# Mutating a minibinder against the ATP synthase epsilon chain

The starting design is a 67-residue minibinder that lays two helices across a face built mostly of β-strands. That face belongs to our target, the ATP synthase epsilon chain of Corynebacterium diphtheriae.

Target sequence: MADITVELVSVERMLWSGKASIVTAQTVEGEIGVLPGHEPLLAQLVDNGVVTIRPVDGDKLVAAVQGGFLSISKEKVTILAEYAIWADEVNTAESESHLQADDEISKARAEAELKAVRRKAEA

Starting binder: HNLTPEEKKQIYQRPAVGIINDHLQGAQDEREAIAKGILPAPDPAEAIATVDRRMEKLRAMRARVRQ

Predicted starting complex, target first:
């Protein structure tokens, strides 16, 4: 069956590498779903976004992603994030407290984290 | 056979730098192609500025990988 090779990498660590049937990401130009055969594209990611990955074998993966780039080539899809964390790693109480922060980067990060938790729960 | 946590961190941090360096090289090539008129743009100065902003962001990200 057709699949795509995917890398989800942040400046701090590689979060995931493997084969997937679909990847979704939130870009500054809108949400995009990437299927096998998607034409090449380079897009900028929003500061308060979510990435979902449907591995060919395994459960849906959901990450909060802040900033960086989505790169689609013939060989693979790369999400290169300034910050990324798995929905399952989020401390929701801590994220909620940061929604009140004056710092826009911290607020956007908290928004991304809480969106990822909701998206993971949606099955 | 199993990598230590330090070895795993080293390997994964290096892929991020490699990915960033690849994107920087592509951006520099695009910039040069616009400047030489090889890659057409309706507003070459604006196209170059857009590429320059992308390179600046990529360099800032690369600096964060190393501290």
């Amino acid at each position: 069956m057709a699949d795509i090779t995917v890398e989800l990498v942040s400046v701090e660590r590689m979060l995931w590498s493997g084969k997937a049937s679909i990847v979704t990401a939130q870009t500054v130009e809108g949400e995009i779903g990437v299927l096998p055969g998607h034409e090449p594209l380079l897009a900028q990611l929003v500061d308060n976004g979510v990435v979902t990955i449907r591995p060919v074998d395994g459960d849906k993966l959901v990450a909060a992603v802040q900033g960086g780039f989505l790169s689609i080539s013939k060989e693979k899809v790369t999400i290169l994030a300034e910050y990324a964390i798995w929905a399952d790693e989020v401390n929701t109480a801590e994220s909620e407290s940061h929604l009140q922060a004056d710092d826009e980067i911290s607020k956007a990060r908290a928004e991304a984290e809480l969106k990822a938790v909701r998206r993971k729960a949606e099955a | 056979h199993n990598l230590t946590p330090e070895e795993k961190k080293q390997i994964y941090q290096r892929p991020a730098v490699g990915i960033i360096n690849d994107h920087l090289q592509g951006a520099q090539d695009e910039r040069e192609a616009i400047a030489k008129g090889i890659l057409p743009a309706p507003d070459p100065a604006e196209a170059i500025a857009t590429v320059d902003r992308r390179m600046e962001k990529l360099r800032a990200m690369r600096a964060r990988v190393r501290q």

Every structure and outcome here is a computational prediction, untested by experiment.

On binder helix 1, Y12 rests against target M14, I19 and I20 together cover target V9, T78 and L80, and H23 hydrogen-bonds to target S71. On helix 2, R54, K57, L58 and M61 gather around target F69, while M61, R64 and V65 meet target V11. Binder K57 and R64 both form salt bridges with target E82.

Each step mutates the parent sequence, meaning the best design so far, and is judged against it.

## Step 1: A16→L

We try A16→L, and predicted binding drops. Binder A16 only grazes target V9 and S10, and with leucine there the binder can no longer be placed with confidence. The larger side chain may be hard to accommodate in this design, though no reliable contacts confirm that. The parent sequence stays.

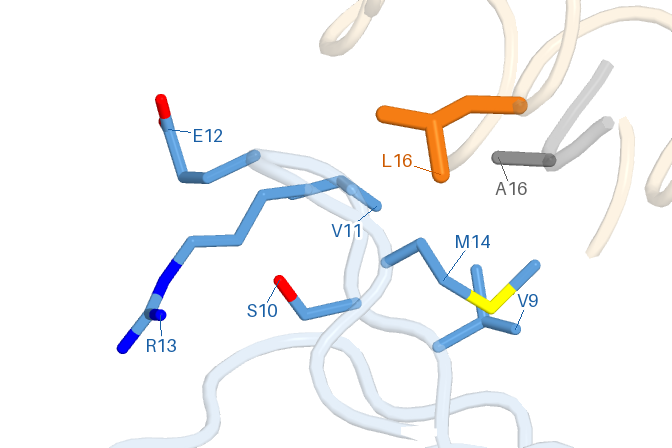
A16→L beside target V9 through M14, with the old side chain gray, the new one orange and target residues blue. Throughout, dashed lines are the polar contacts of just the one model drawn; the description keeps to bonds found in a majority of the models.

## Step 2: Q25→R/K57→E/R59→K/V65→I

Our calculations indicate that Q25→R/K57→E/R59→K/V65→I disfavors complex formation. No dependable binding arrangement emerges. In the parent sequence, Q25 and R59 make no lasting contact, V65 touches target V11, and K57 pairs with target E82. Reversing the charge beside E82 is a plausible cause, but this step cannot separate the four mutations. None is kept.

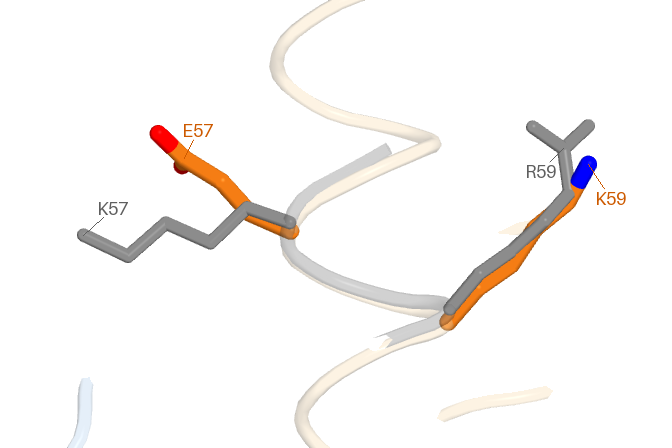
K57→E and R59→K, with the parent overlaid on the variant and no target residue near enough to draw.

## Step 3: K8→E/Q25→E/A41→E/R54→M

With K8→E/Q25→E/A41→E/R54→M, the modelled complex seems about as tightly bound. The three new glutamates stay off the interface, and M54 touches target L42 and F69 as arginine did. This suggests that arginine's hydrocarbon stretch provides much of that contact. Binder R14 also comes near the similarly charged target K76. The parent sequence is retained.

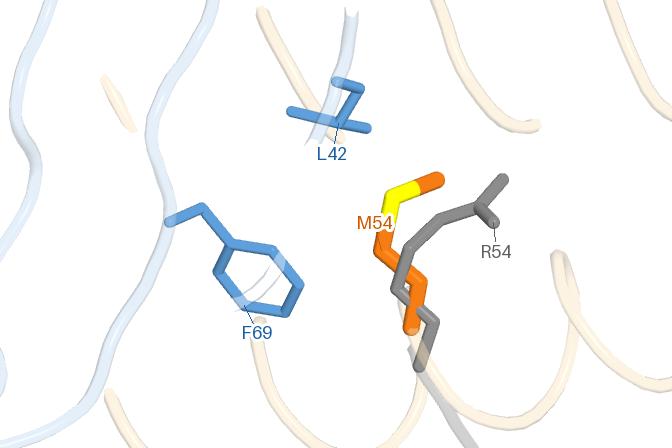
R54→M with target L42 and F69.

## Step 4: Y12→F/I19→K/M61→F/R64→P

We try Y12→F/I19→K/M61→F/R64→P, and predicted binding falls sharply. The binder's position becomes uncertain, so we can only reason from the old contacts.

Y12→F removes a hydroxyl near target M14. I19→K brings a charge to the largely nonpolar patch of target V9, T78 and L80. M61→F puts a rigid ring where a flexible chain fitted among target V11, F69 and L80. R64→P gives up the bonds to target E82 and probably disturbs the helix. Any of these could contribute, and all are discarded.

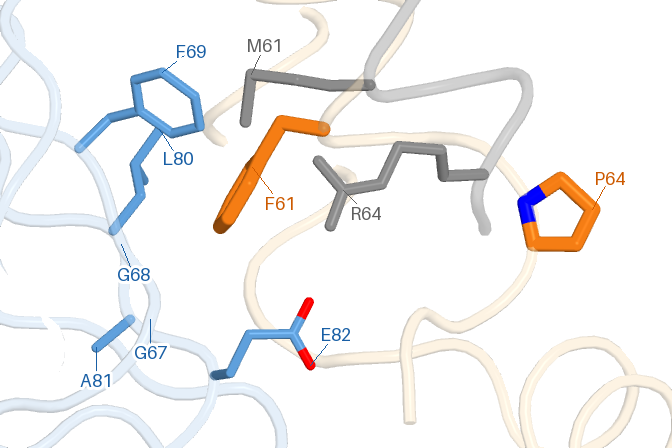
M61→F and R64→P near target G68, F69, L80 and E82, with the parent overlaid on the variant.

## Step 5: H23→I/K57→E

The calculations find H23→I/K57→E roughly neutral toward complex formation. Binder I23 trades histidine's hydrogen bond for broader packing against target S71, T78 and L80. Binder E57 loses the salt bridge to target E82 and only brushes Q44 and F69. The whole binder shifts, bringing its D22 near target E7 and K76. A gain at position 23 may be offsetting a loss at 57. The parent sequence stands.

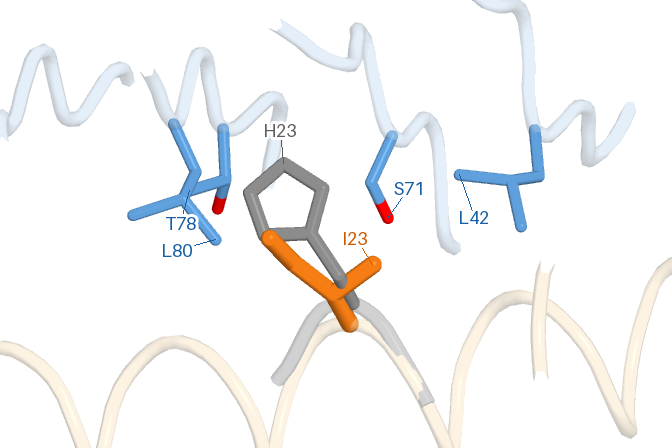
H23→I among target L42, S71, T78 and L80, with the parent superimposed on the variant.

## Step 6: I11→A/Q28→E/A35→K/R54→M

With I11→A/Q28→E/A35→K/R54→M, the predicted complex seems more loosely bound. Binder positions 11, 28 and 35 have no persistent contact before or after. This time M54 reaches target F69 but misses L42, and binder M61 loses target V11, although binder Y12 gains hydrogen bonds to the backbone of target M14 and L15. These mixed changes do not clearly explain the result, and the mutations are dropped.

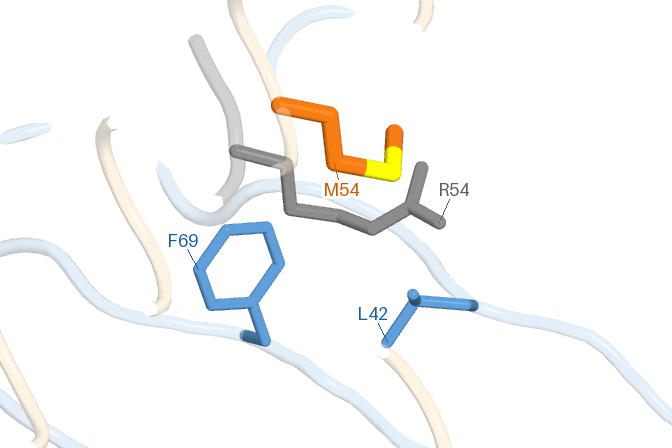
R54→M beside target L42 and F69.

## Step 7: A16→L/K57→T

We try A16→L/K57→T, and computed binding weakens. Binder L16 now reaches target V11, E12 and R13. T57 still touches target F69 but cannot form the salt bridge with E82, and binder H23 loses its hydrogen bond to target S71. The added packing apparently fails to repay the lost polar contacts, so the parent sequence continues.

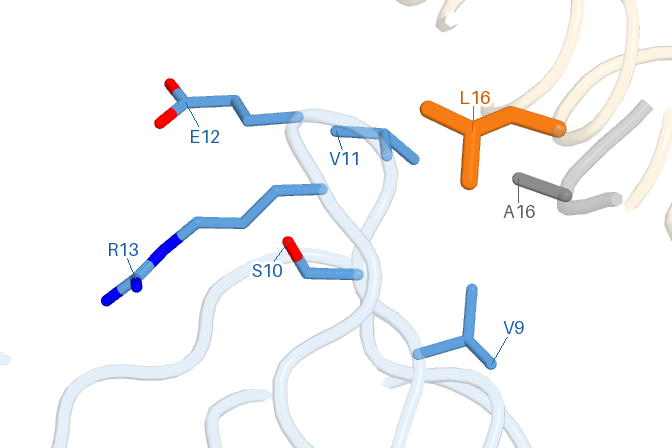
A16→L alongside target V9 through R13.

## Step 8: R54→E/R64→H

According to the calculations, R54→E/R64→H disfavors the complex. Binder E54 loses target F69 and scarcely reaches L42, while H64 keeps none of arginine's contacts with target V11 and E82. The binder docks differently. A short, charged carboxylate probably suits the nonpolar patch poorly, and histidine lacks arginine's reach and dependable positive charge. Neither is carried forward.

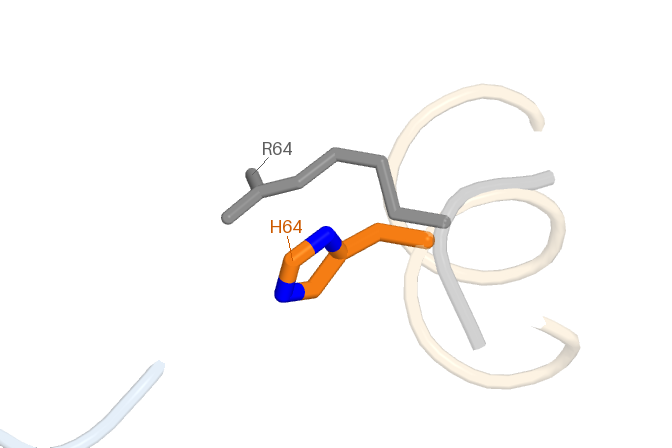
R64→H, with the parent overlaid on the variant and no target residue within drawing range.

## Step 9: K57→E

With K57→E alone, the modelled complex seems looser. The contacts with target F69 and E82 disappear, and the binder settles in another arrangement. In this parent sequence, which we keep, replacing attraction to E82 with repulsion is a likely cause. The result also informs step 5: adding H23→I to this same mutation brings the design back to about level, so isoleucine appears helpful there.

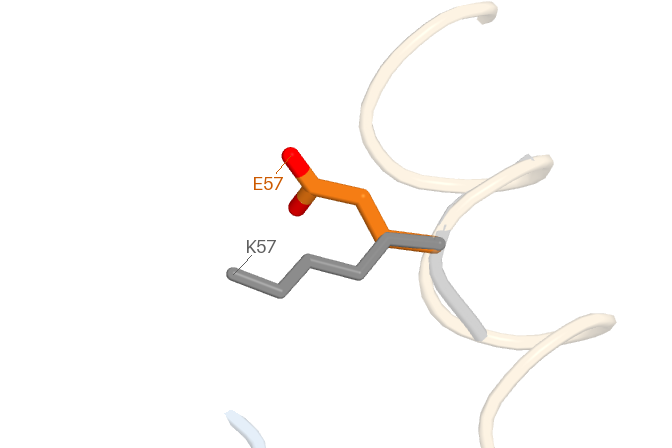
K57→E, with the parent superimposed on the variant and no target residue close enough to show.

## Step 10: H23→I/G26→Q/A35→K/R54→K

We try H23→I/G26→Q/A35→K/R54→K, and predicted binding rises greatly. Binder I23 nestles against target L42, S71 and L80, a mostly nonpolar setting suited to its branched side chain. Where glycine made no lasting contact, Q26 hydrogen-bonds to target S71 and to the backbone of L41 and I72. Glutamine's amide both donates and accepts hydrogen bonds, which makes it a good partner for exposed backbone.

Binder K54 keeps contact with target F69 and adds a hydrogen bond to the L42 backbone. K35 stays clear of the target, and binder R64 loses its bond to the target E82 backbone. Positions 23, 26 and 54 may all contribute, in unknown shares. All four mutations enter the new parent sequence.

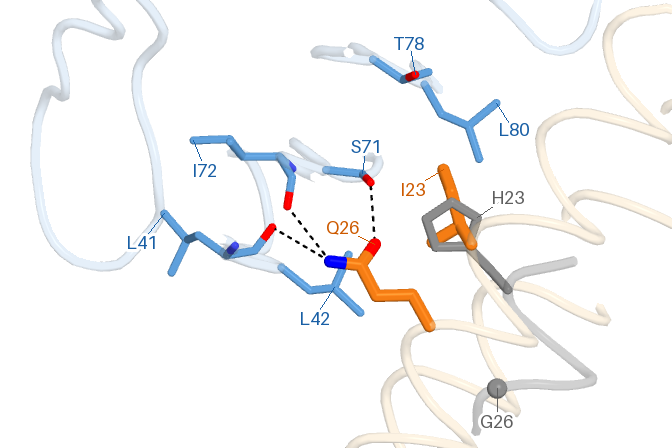
H23→I and G26→Q with target L41, L42, S71, I72, T78 and L80.

## Step 11: A16→L/K57→I

Our calculations indicate that A16→L/K57→I slightly favors complex formation. Binder L16 leans on target V11, and I57 offers target F69 a wholly nonpolar neighbor. Binder Y12 gains a hydrogen bond to the target S10 backbone, while binder I19 and M61 shed some contacts.

Why does this differ from steps 1 and 7? In this parent sequence K57 already lacks its salt bridge to target E82, so replacing it may cost little, and a better anchored helix 1 may accommodate leucine more easily. Both mutations are carried forward.

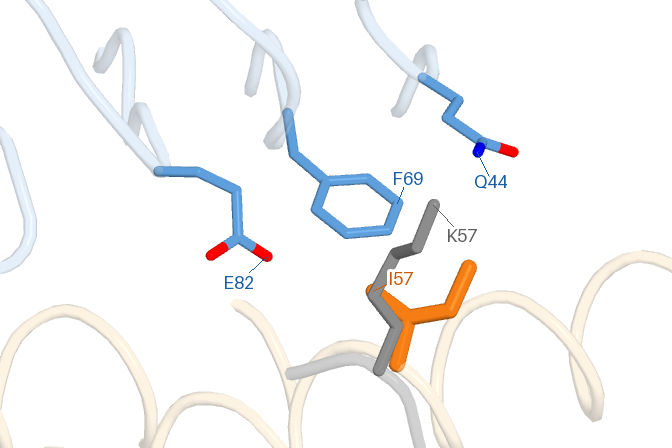
K57→I near target Q44, F69 and E82.

## Step 12: Q13→R/L16→A/I23→H/I38→E

With Q13→R/L16→A/I23→H/I38→E, the predicted complex seems far more loosely bound. No trustworthy placement remains. Binder Q13 and I38 make no regular contact in the parent sequence, whereas L16 meets target V11 and I23 meets target L42, S71 and L80. Losing those two hydrophobic side chains is the simplest explanation, though the new charges could matter too. Keeping Q26 is not enough to rescue this variant, and we set it aside.

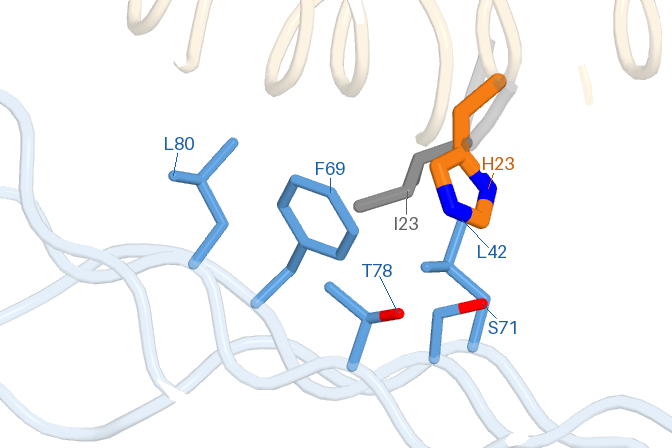
I23→H among target L42, F69, S71, T78 and L80.

## Step 13: K54→W

We try K54→W, and modelled binding rises slightly. Lysine's hydrogen bond to the target L42 backbone goes, but tryptophan spreads over target L42, Q44 and F69 and hydrogen-bonds to Q44. Its broad ring and NH donor seem well matched to a nonpolar patch with a polar rim. Elsewhere, binder L16 adds target V9, and binder M61 regains target V11 and G68. As the only mutation, W54 earns the credit and joins the parent sequence.

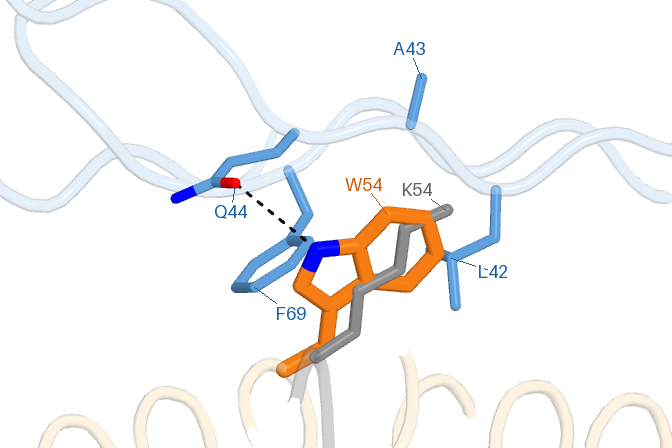
K54→W with target L42, A43, Q44 and F69.

## Step 14: Q13→R/Q28→E/W54→M/I57→E

The calculations rate Q13→R/Q28→E/W54→M/I57→E as about neutral toward complex formation. Binder R13 and E28 do not engage the target. M54 holds target L42 and F69 but releases Q44, which now hydrogen-bonds to binder E57. Binder K9 gains a salt bridge with target E12, while binder L16, I20 and M61 lose some packing. Gains and losses appear to cancel, and glutamate at 57 is tolerated in this setting. The parent sequence is unchanged.

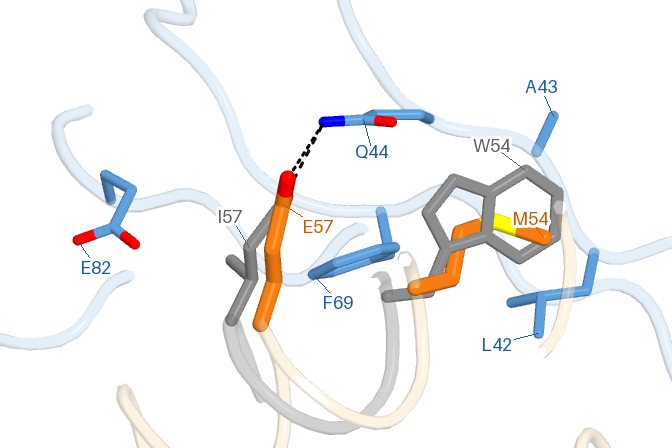
W54→M and I57→E near target L42, A43, Q44, F69 and E82.

## The final design

The best design comes from step 13 and is predicted to bind far better than the start. It carries A16→L/H23→I/G26→Q/A35→K/R54→W/K57→I, and its interface is modelled with confidence.

Final binder: HNLTPEEKKQIYQRPLVGIINDILQQAQDEREAIKKGILPAPDPAEAIATVDRWMEILRAMRARVRQ

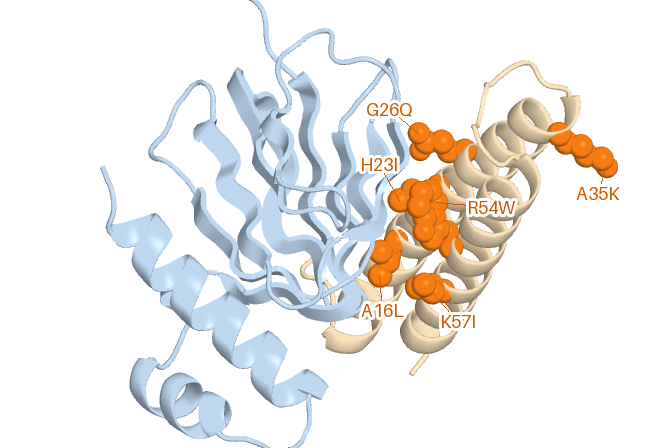
The whole final complex, with the target pale blue, the binder pale orange and side chains that differ from the start as orange spheres.

## What this target wants from a binder

The predictions favor hydrophobic coverage of target V9, V11, L42, F69 and L80. Binder helix 1 supplies it through the aliphatic L16, I19, I20 and I23, and helix 2 through W54, I57, L58, M61 and V65. Position 54 seems to need a long or broad side chain with ample nonpolar surface, with tryptophan slightly ahead of lysine.

Around that core, the favored design places polar groups with specific partners: binder Q26 with target S71 and the L41 and I72 backbone, binder W54 with target Q44, and binder R64 with target E82.

The predictions argue against returning positions 16 and 23 together to alanine and histidine. They also caution against lysine at 19, glutamate at 54, phenylalanine at 61, and proline or histidine at 64, although all of this evidence comes from combined mutations. Leucine at 16 and glutamate at 57 depend on context: each weakens predicted binding alone in the starting design, yet is accommodated alongside other changes, so judge them within the interface they will join.